# Fitting a nanobody to a helical face of 6-carboxy-5,6,7,8-tetrahydropterin synthase

The site on this bacterial enzyme, 6-carboxy-5,6,7,8-tetrahydropterin synthase, poses a problem of mixed chemistry. It is mostly helical, with nonpolar valine, phenylalanine and methionine side chains lying among acidic and basic ones. Covering the greasy parts also strips water from their charged neighbours, which then need new partners. Every structure and binding outcome here is a computational prediction, and none comes from an assay.

Target sequence: MFELIIDTDFAAAHNLRGYKGQCENLHGHNWKVQVVLKSEKLDNLGMVIDFREAKKLIGDVTKKFDHTYLNDMEHFKAENPTTENISRMIYRELTSAMPSGIKVEKVTTWESDRCGATYFE

Starting nanobody: QLQLVESGGGLVQAGGSMRLSCAASGFTLNYESGWHRQAPGKQRELVAKISLLLTIYDDSVKGRFTISRDNTKNTVYLQMNSLKVEDTAVYYCAAELYDDASRETYWGQGTQVTVSS

Here is the predicted structure of the unmutated complex.
């Protein structure tokens, strides 16, 4: 069993509707994202997936967040764009995007160097 | 009762166009949905899917087929242009339903698409 770890980031603003505190006001983060992929199989070159391909697939998702106001995304009109909900959305989008035989094991999103949330299924 | 109801299949000449529709009832299409097809003697294969952020196509249909979703009608569509005989198959609508961490895939009954030369 192999795990691959890919780190990336995006810059986006959000606010938490109904929160009693400064997080209800518009603010931004440089969000860090860690994706862990899992597979039992290697290709003819001994890779689970080419890291360039993995980074492209992950980037196709994170680019939708980058330089945006997350609350305007259709999904985040129905729920607050908390770090937890961001991780879950990225996890499910990447699960859709990954080739057969490669599982998204977990996604961790960091709103700061010290605070992150992990989603897995 | 949760179900996916497909429509729009039938017979079409090569080079023609056809639009498939899949309406969900009993649940909301709020995540991944799409189309798979199965030709005689072959395994079911992905044709196209749409998630919250992405559209994904099999290489054999890129540039010819377009998937879309109308959230107000709770319906996913597959517009098929420039149809080829090898596109002949039963086309199945599929949708992922999430309940917290639990996920289930629901399938439609399938609709036959036949492309004649």
């Amino acid at each position: 069993m192999f795990e691959l770890i890919i780190d990336t980031d995006f810059a986006a603003a959000h606010n938490l509707r109904g929160y009693k505190g400064q997080c209800e006001n518009l603010h931004g983060h440089n969000w860090k994202v860690q994706v862990v992929l899992k597979s039992e199989k290697l290709d003819n070159l001994g890779m689970v997936i080419d890291f360039r391909e993995a980074k492209k697939l992950i980037g196709d998702v994170t680019k939708k967040f980058d330089h945006t106001y997350l609350n305007d995304m259709e999904h985040f009109k129905a729920e607050n764009p908390t770090t937890e909900n961001i991780s879950r959305m990225i996890y499910r989008e990447l699960t859709s995007a990954m080739p057969s035989g490669i599982k998204v094991e977990k996604v961790t999103t960091w709103e700061s160097d010290r605070c992150g949330a992990t989603y897995f299924e | 009762q949760l179900q996916l109801v497909e429509s729009g299949g039938g017979l079409v000449q090569a080079g023609g166009s056809m639009r498939l529709s899949c309406a969900a009832s009993g649940f909301t299409l709020n995540y991944e949905s799409g189309w798979h097809r199965q030709a005689p003697g072959k395994q079911r294969e992905l044709v196209a899917k749409i998630s919250l952020l992405l559209t994904i196509y099999d290489d054999s249909v890129k540039g010819r087929f377009t998937i879309s979703r109308d959230n107000t009608k709770n319906t996913v569509y597959l517009q098929m242009n420039s149809l080829k005989v090898e596109d002949t198959a039963v086309y199945y609508c599929a949708a992922e339903l999430y309940d917290d961490a639990s996920r289930e895939t629901y399938w439609g009954q399938g609709t036959q698409v036949t492309v004649s030369s």

Numbering runs sequentially along each chain, without an antibody scheme. At the start, the binder's CDR2 lays Leu52, Leu53, Leu54 and Ile56 against the helices and hydrogen-bonds to target Glu93. Binder Glu32 and Lys49 hydrogen-bond to target Ser96, while binder Tyr31, Tyr98 and Asp100 meet target Arg92. Each step makes substitutions in the incumbent, the best binder so far, and is judged against it.

## 1. Glu32His + Ala101Met

With Glu32His + Ala101Met, predicted binding deteriorates, and the starting design stays. In CDR1, His32 keeps the hydrogen bond that glutamate makes to target Ser96, adds one to the backbone of target Arg92, and rests against both. In CDR3, Met101 loses alanine's glancing contacts, and neighbouring Asp100 loses its backbone hydrogen bond to Arg92. The CDR3 losses may outweigh the CDR1 gains, though the two substitutions cannot be separated.

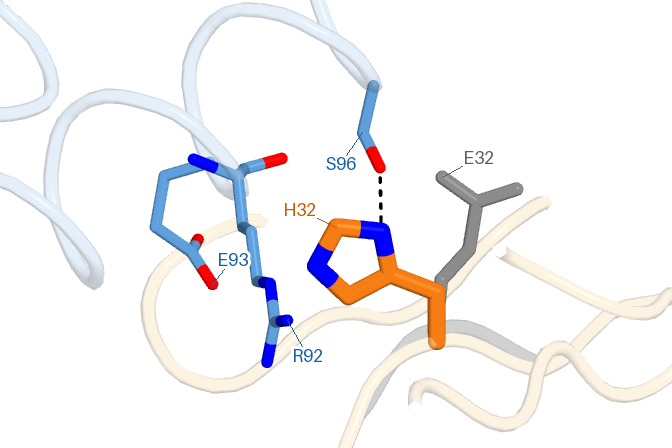
Glu32His beside target Arg92, Glu93 and Ser96, with the old side chain gray, the new one orange and target residues blue. The close-ups each come from a single predicted structure, whose polar contacts are dashed; some don't hold up in repeat predictions, and the text doesn't count them.

## 2. Ser51Asp + Tyr98Phe

The Ser51Asp + Tyr98Phe variant is predicted to engage the target far less strongly than the incumbent. It cannot be placed reliably, so only the old contacts offer clues. Ser51 in CDR2 hydrogen-bonds to target Glu93, and aspartate would face that carboxylate with another negative charge. Phe98 retains the ring that lies against target Arg92, making Asp51 the likelier, though unproven, cause.

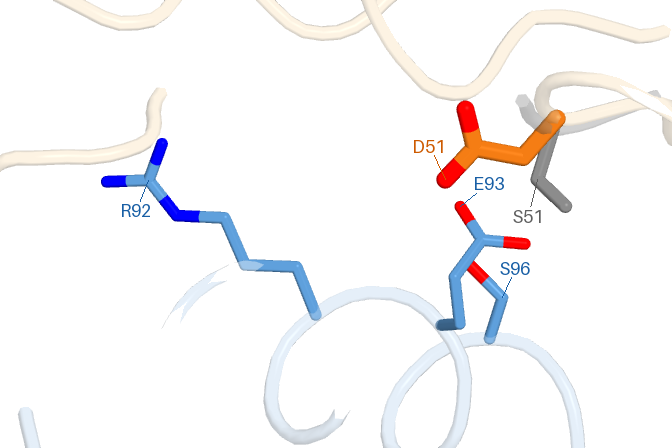
Ser51Asp laid onto the incumbent's pose, near target Arg92, Glu93 and Ser96.

## 3. Asp100Gly

With Asp100Gly, the modelled complex seems more tightly bound, and this variant becomes the incumbent. This CDR3 position hydrogen-bonds to target Arg92 through its backbone both before and after, so the contacts do not explain the gain. Glycine may let the loop make that bond with less strain.

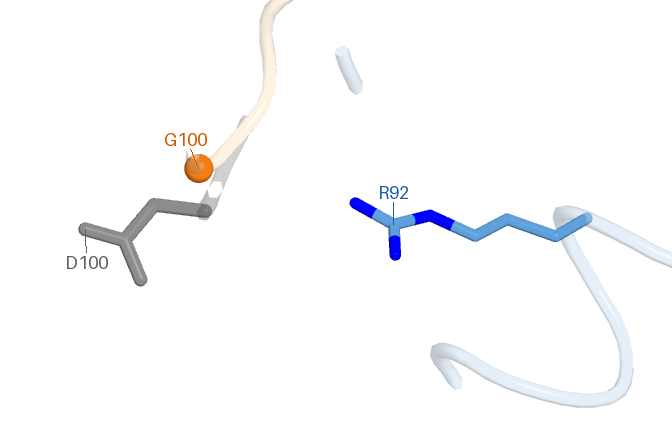
Asp100Gly next to target Arg92.

## 4. Asn30Lys + Ser51Thr

The Asn30Lys + Ser51Thr variant's affinity is estimated to be higher than the incumbent's, and both substitutions carry forward. In CDR1, Lys30 grazes target His75, where asparagine has no lasting contact, and binder Tyr31 leaves target Arg92. Thr51 preserves the hydrogen bond to target Glu93, and its branched side chain may hold the hydroxyl more firmly in place. Either substitution could be responsible.

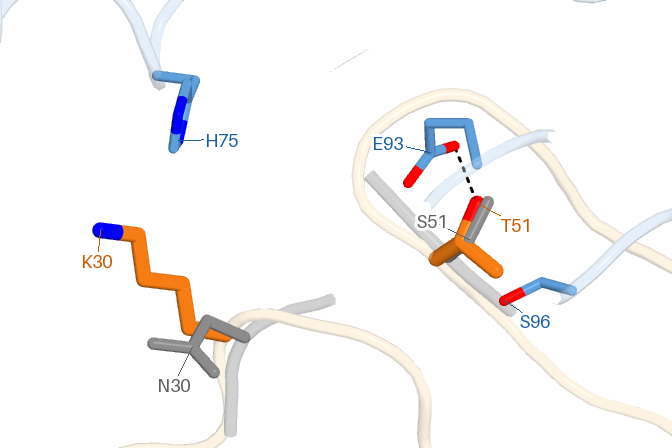
Ser51Thr and Asn30Lys with target His75, Glu93 and Ser96.

## 5. Tyr31Gly + Leu53Phe

Carrying Tyr31Gly + Leu53Phe, the binder forms a far weaker predicted interaction than the incumbent. Gly31 gives up the tyrosine ring, which in the incumbent rests on target His75. Phe53 keeps leucine's contacts with target Lys64, Phe65, Met89 and Glu93 and also reaches Val61 and Met73. However, binder Leu54 loses target Val61, and binder Ile56 loses target Ala97. The larger ring may lever its neighbours away, and glycine may loosen CDR1.

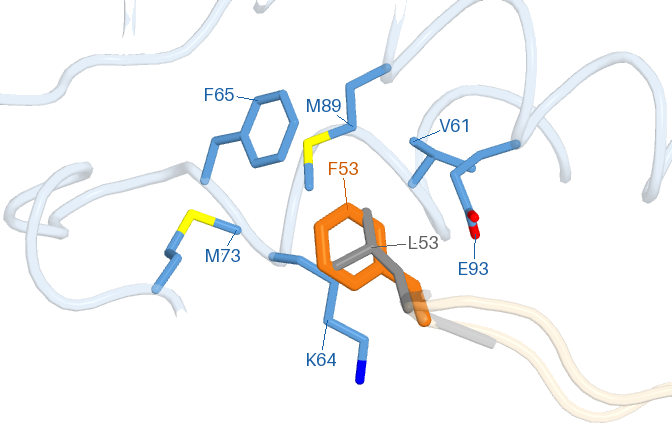
Leu53Phe among target Val61, Lys64, Phe65, Met73, Met89 and Glu93.

## 6. Ala101Pro

Ala101Pro gives roughly equal predicted affinity, so the incumbent stays. Like alanine, proline only brushes target Arg92, Tyr119 and Glu121. This part of CDR3 apparently accepts a restricted backbone without profiting from it.

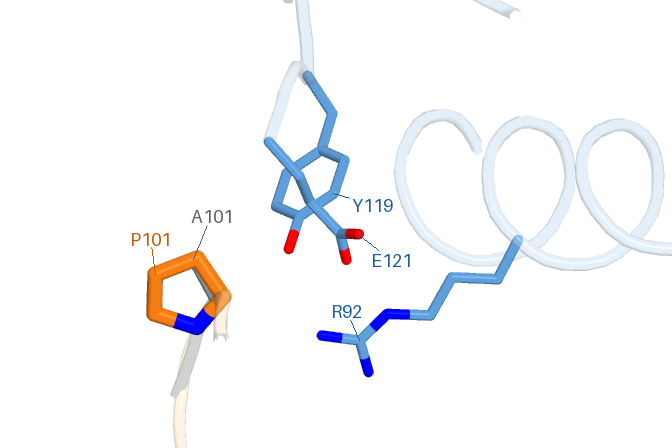
Ala101Pro near target Arg92, Tyr119 and Glu121.

## 7. Tyr31Ser + Tyr98Glu

With Tyr31Ser + Tyr98Glu, predicted binding deteriorates sharply. Glu98 still lies against target Arg92 and adds a salt bridge to it, while Ser31 loses the contact with target His75. Binder Arg103 gains a salt bridge to target Glu121 but also approaches the like charge of Arg92. Exposed ion pairs often yield little because water already solvates them well, and here they probably cannot repay that repulsion and the loss of both aromatic rings.

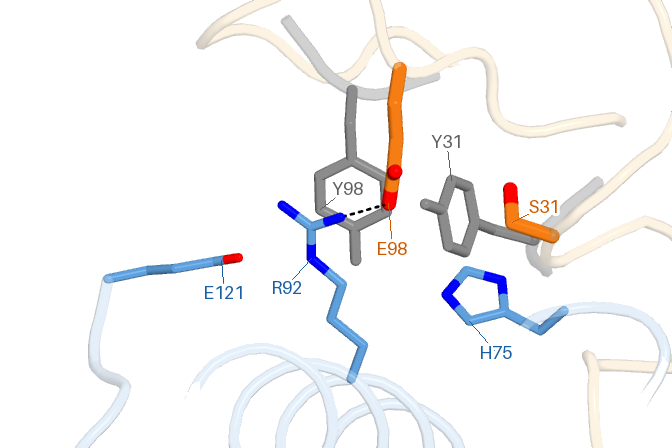
Tyr98Glu and Tyr31Ser with target His75, Arg92 and Glu121.

## 8. Arg103Leu

The Arg103Leu variant is expected to engage the target much less strongly than the incumbent. Arg103 in CDR3 only skims target Thr95, whereas leucine settles against target Arg92. Binder Ile56 gains contact with target Ser96, but the backbone hydrogen bond from binder Gly100 to Arg92 disappears. Leucine plausibly rearranges the loop at that bond's expense, so a residue with little direct contact is not necessarily free to change.

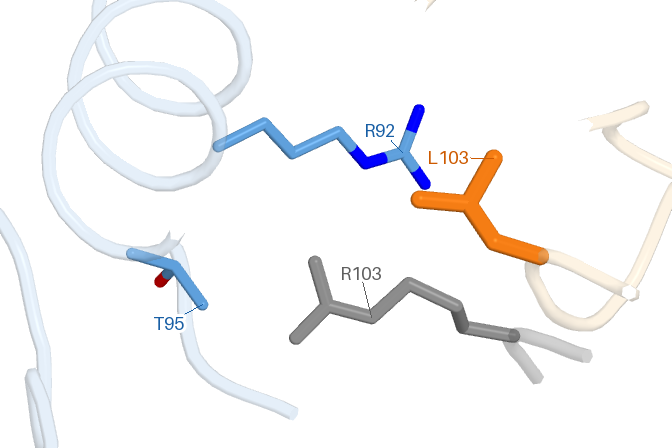
Arg103Leu beside target Arg92 and Thr95.

## 9. Lys49Arg

With Lys49Arg, the modelled complex seems more loosely bound. Either side chain at this CDR2 position hydrogen-bonds to the backbone of target Ser96, and the variant adds contact between binder Ile56 and that serine. The contacts leave the loss unexplained, although the broad guanidinium group may fit less comfortably than lysine's amine.

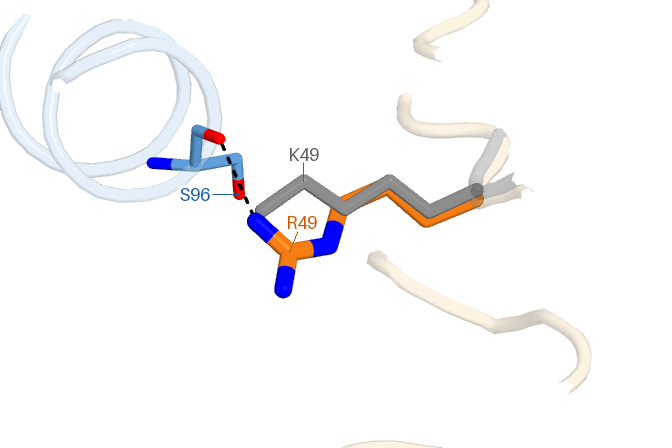
Lys49Arg next to target Ser96.

## 10. Glu32Pro + Leu54Ile

The Glu32Pro + Leu54Ile variant's affinity is estimated to be lower than the incumbent's. Pro32 touches target Ser96 but cannot replace glutamate's hydrogen bond to it. Ile54 covers target Asp60 and Val61, as leucine does. The missing bond is the more visible explanation, though isoleucine's different shape could contribute.

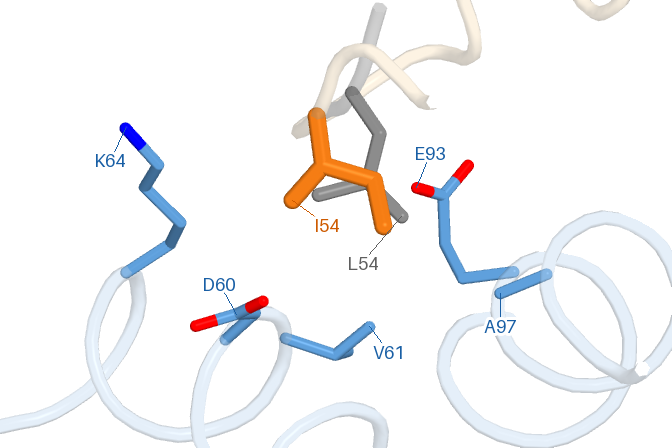
Leu54Ile with target Asp60, Val61, Lys64, Glu93 and Ala97.

## 11. Leu53Lys + Tyr98Asp

Carrying Leu53Lys + Tyr98Asp, the binder forms a much weaker predicted interaction, and no trustworthy bound arrangement emerges. Leu53 normally nestles among target Lys64, Phe65, Met89 and Glu93, so lysine would bring a charge into partly nonpolar surroundings beside another lysine. Asp98 removes the ring that covers target Arg92. Both are plausible liabilities.

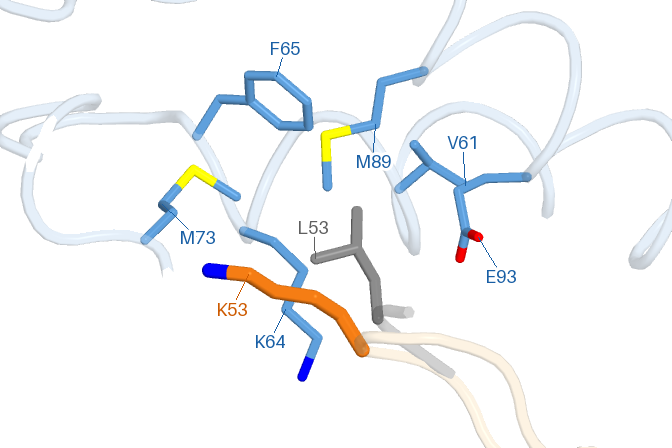
Leu53Lys laid onto the incumbent's pose, among target residues including Lys64, Phe65, Met89 and Glu93.

## 12. Gly100Ser

Gly100Ser brings a loss of predicted affinity. Glycine's backbone hydrogen bond to target Arg92 vanishes and serine finds no stable contact, although binder Ile56 picks up target Ser96. The lost bond is the likely cost. The original aspartate also makes it, so simply having a side chain here does not prevent it.

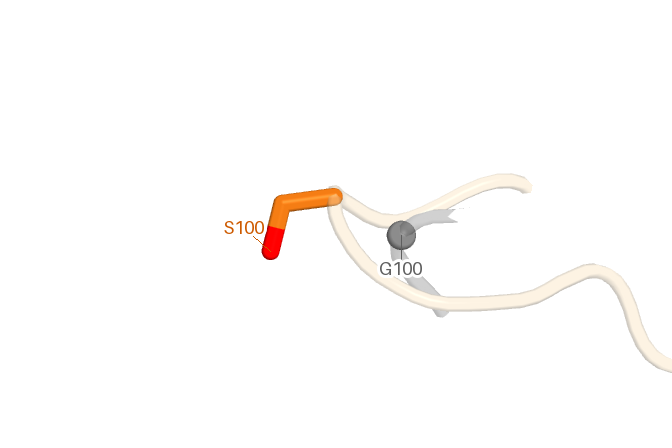
Gly100Ser, with no target residue close enough to be drawn.

## 13. Ala101Pro + Glu104Thr

With Ala101Pro + Glu104Thr, predicted binding holds about steady, and neither substitution is kept. Pro101 again grazes the same target residues as alanine, and CDR3 position 104 has no persistent contact as glutamate or threonine. Binder Leu54 slips off target Val61 at no evident cost.

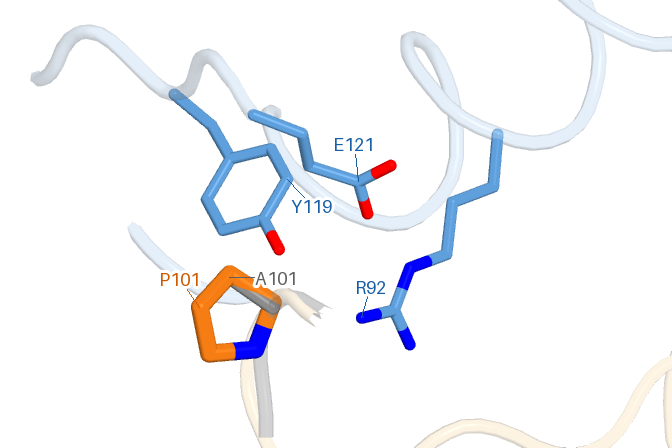
Ala101Pro alongside target Arg92, Tyr119 and Glu121.

## 14. Glu96Val

The Glu96Val variant is predicted to engage the target more strongly, and it becomes the incumbent. Binder position 96, at the start of CDR3, makes no steady contact with either side chain. Elsewhere, binder Arg103 now rests fully against target Thr95, and binder Leu54 loses target Val61. The benefit is presumably indirect: removing a charge or adding a β-branched residue may settle CDR3 into a more suitable shape.

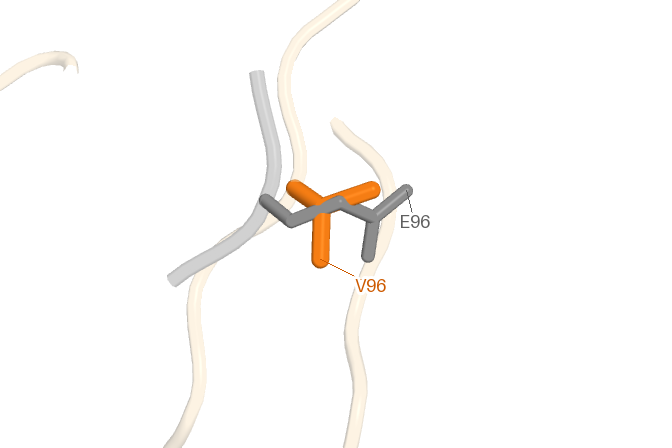
Glu96Val, with no target residue near enough to be shown.

## 15. Leu54Phe

With Leu54Phe, the computed complex seems more loosely bound. Leucine contacts only target Asp60, while phenylalanine also reaches Val61 and Lys64. In exchange, binder Leu53 loses target Phe65 and binder Ile56 loses target Ala97. As in step 5, a bulky ring in CDR2 appears to win contacts by displacing its neighbours, and here no second substitution clouds the comparison.

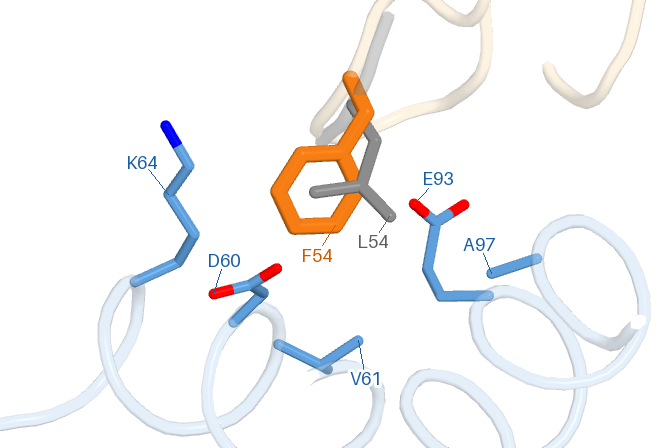
Leu54Phe among target Asp60, Val61, Lys64, Glu93 and Ala97.

## 16. Thr51Lys + Leu52Trp

The Thr51Lys + Leu52Trp variant's affinity is estimated to be far below the incumbent's, and its position on the target is uncertain. In the incumbent, Thr51 and the Leu52 backbone hydrogen-bond to target Glu93, while the leucine side chain lies on target His75 and Met89. Lysine complements Glu93 in charge but is probably too long to stand in for a hydroxyl, and tryptophan may crowd the loop further.

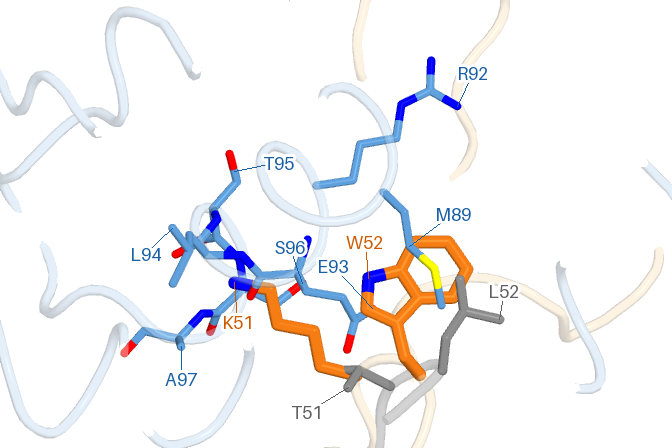
Leu52Trp and Thr51Lys laid onto the incumbent's pose, near target residues including Met89, Arg92, Glu93 and Ser96.

## 17. Ile56Leu

Carrying Ile56Leu, the binder forms a predicted interaction that roughly matches the incumbent's, so isoleucine stays. Both side chains sit against target Ala97, suggesting that the exact branching matters little at this CDR2 position.

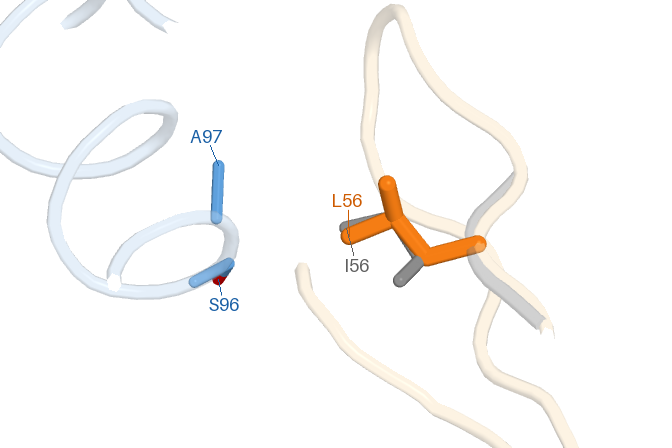
Ile56Leu beside target Ser96 and Ala97.

## 18. Ile56Ala

Ile56Ala brings a drop in predicted affinity. Alanine no longer reaches target Ala97, and a new hydrogen bond from binder Tyr31 to target Arg92 evidently does not compensate. Together with step 17, this suggests that position 56 needs enough nonpolar bulk to span the gap.

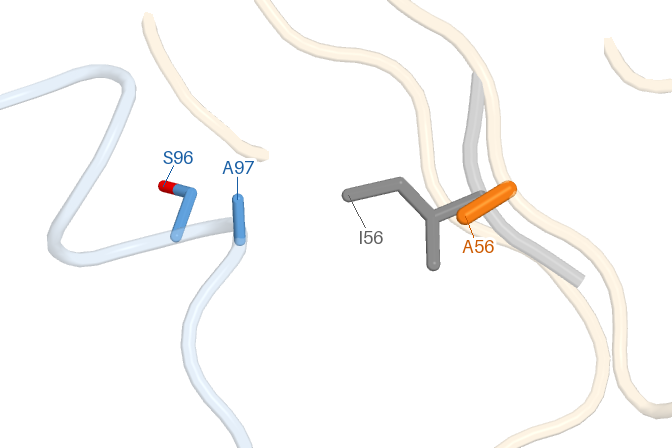
Ile56Ala beside target Ser96 and Ala97.

## 19. Leu52Pro

With Leu52Pro, predicted binding holds about steady, and the incumbent stays. Proline has no amide hydrogen, so the backbone bond to target Glu93 is lost. It also leaves target His75 and only brushes Met89 and Glu93. Binder Leu54 regains target Val61, but the contacts hardly explain such tolerance. Proline's rigidity may offset the losses by preorganizing CDR2.

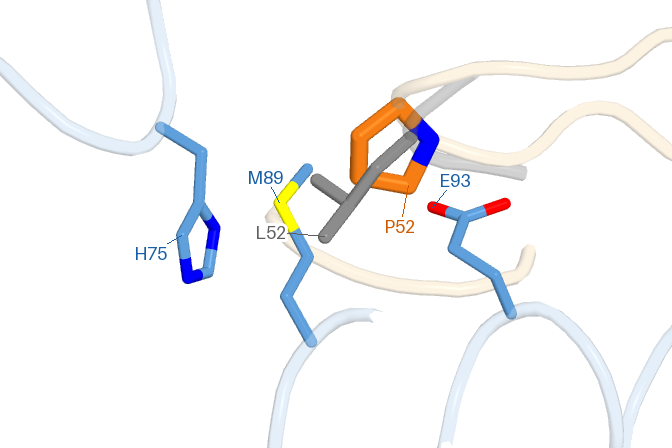
Leu52Pro near target His75, Met89 and Glu93.

## The resulting design

The best design is the incumbent from step 14, carrying Asn30Lys + Ser51Thr + Glu96Val + Asp100Gly. It is predicted to bind far better than the starting nanobody, and its interface is modelled with confidence.

Final sequence: QLQLVESGGGLVQAGGSMRLSCAASGFTLKYESGWHRQAPGKQRELVAKITLLLTIYDDSVKGRFTISRDNTKNTVYLQMNSLKVEDTAVYYCAAVLYDGASRETYWGQGTQVTVSS

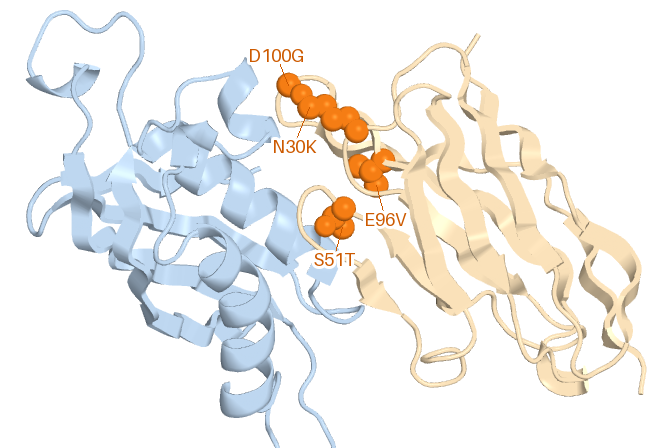
The whole final complex, with the target pale blue, the binder pale orange and the side chains that differ from the start as orange spheres.

## What this target wants from a binder

The predictions favor a CDR2 that combines hydrogen bonds to target Glu93 with medium-sized aliphatic side chains. That means a small hydroxyl residue at binder position 51, leucine at 53 against target Phe65 and Met89, leucine at 54, and isoleucine or leucine at 56 to reach target Ala97. Position 52 accepts leucine or proline. Binder Glu32 and Lys49 remain the preferred partners for target Ser96.

Around target Arg92, they favor binder Tyr98 and a backbone hydrogen bond from Gly100, with Arg103 retained and valine at 96, probably to support the loop. The case for Tyr98, like that for binder Tyr31 and Glu32, rests on paired substitutions only. Binder position 101 tolerates proline, and 104 tolerates threonine alongside it.

The predictions disfavor added aromatic bulk at binder positions 52 to 54 and charges at 51 or 53, although among these only Leu54Phe is tested alone. They also disfavor trimming position 56 to alanine, and every variant that loses the CDR3 backbone bond to Arg92 fares worse. On this surface, added contacts tend not to improve predicted binding when they displace the ones already in place.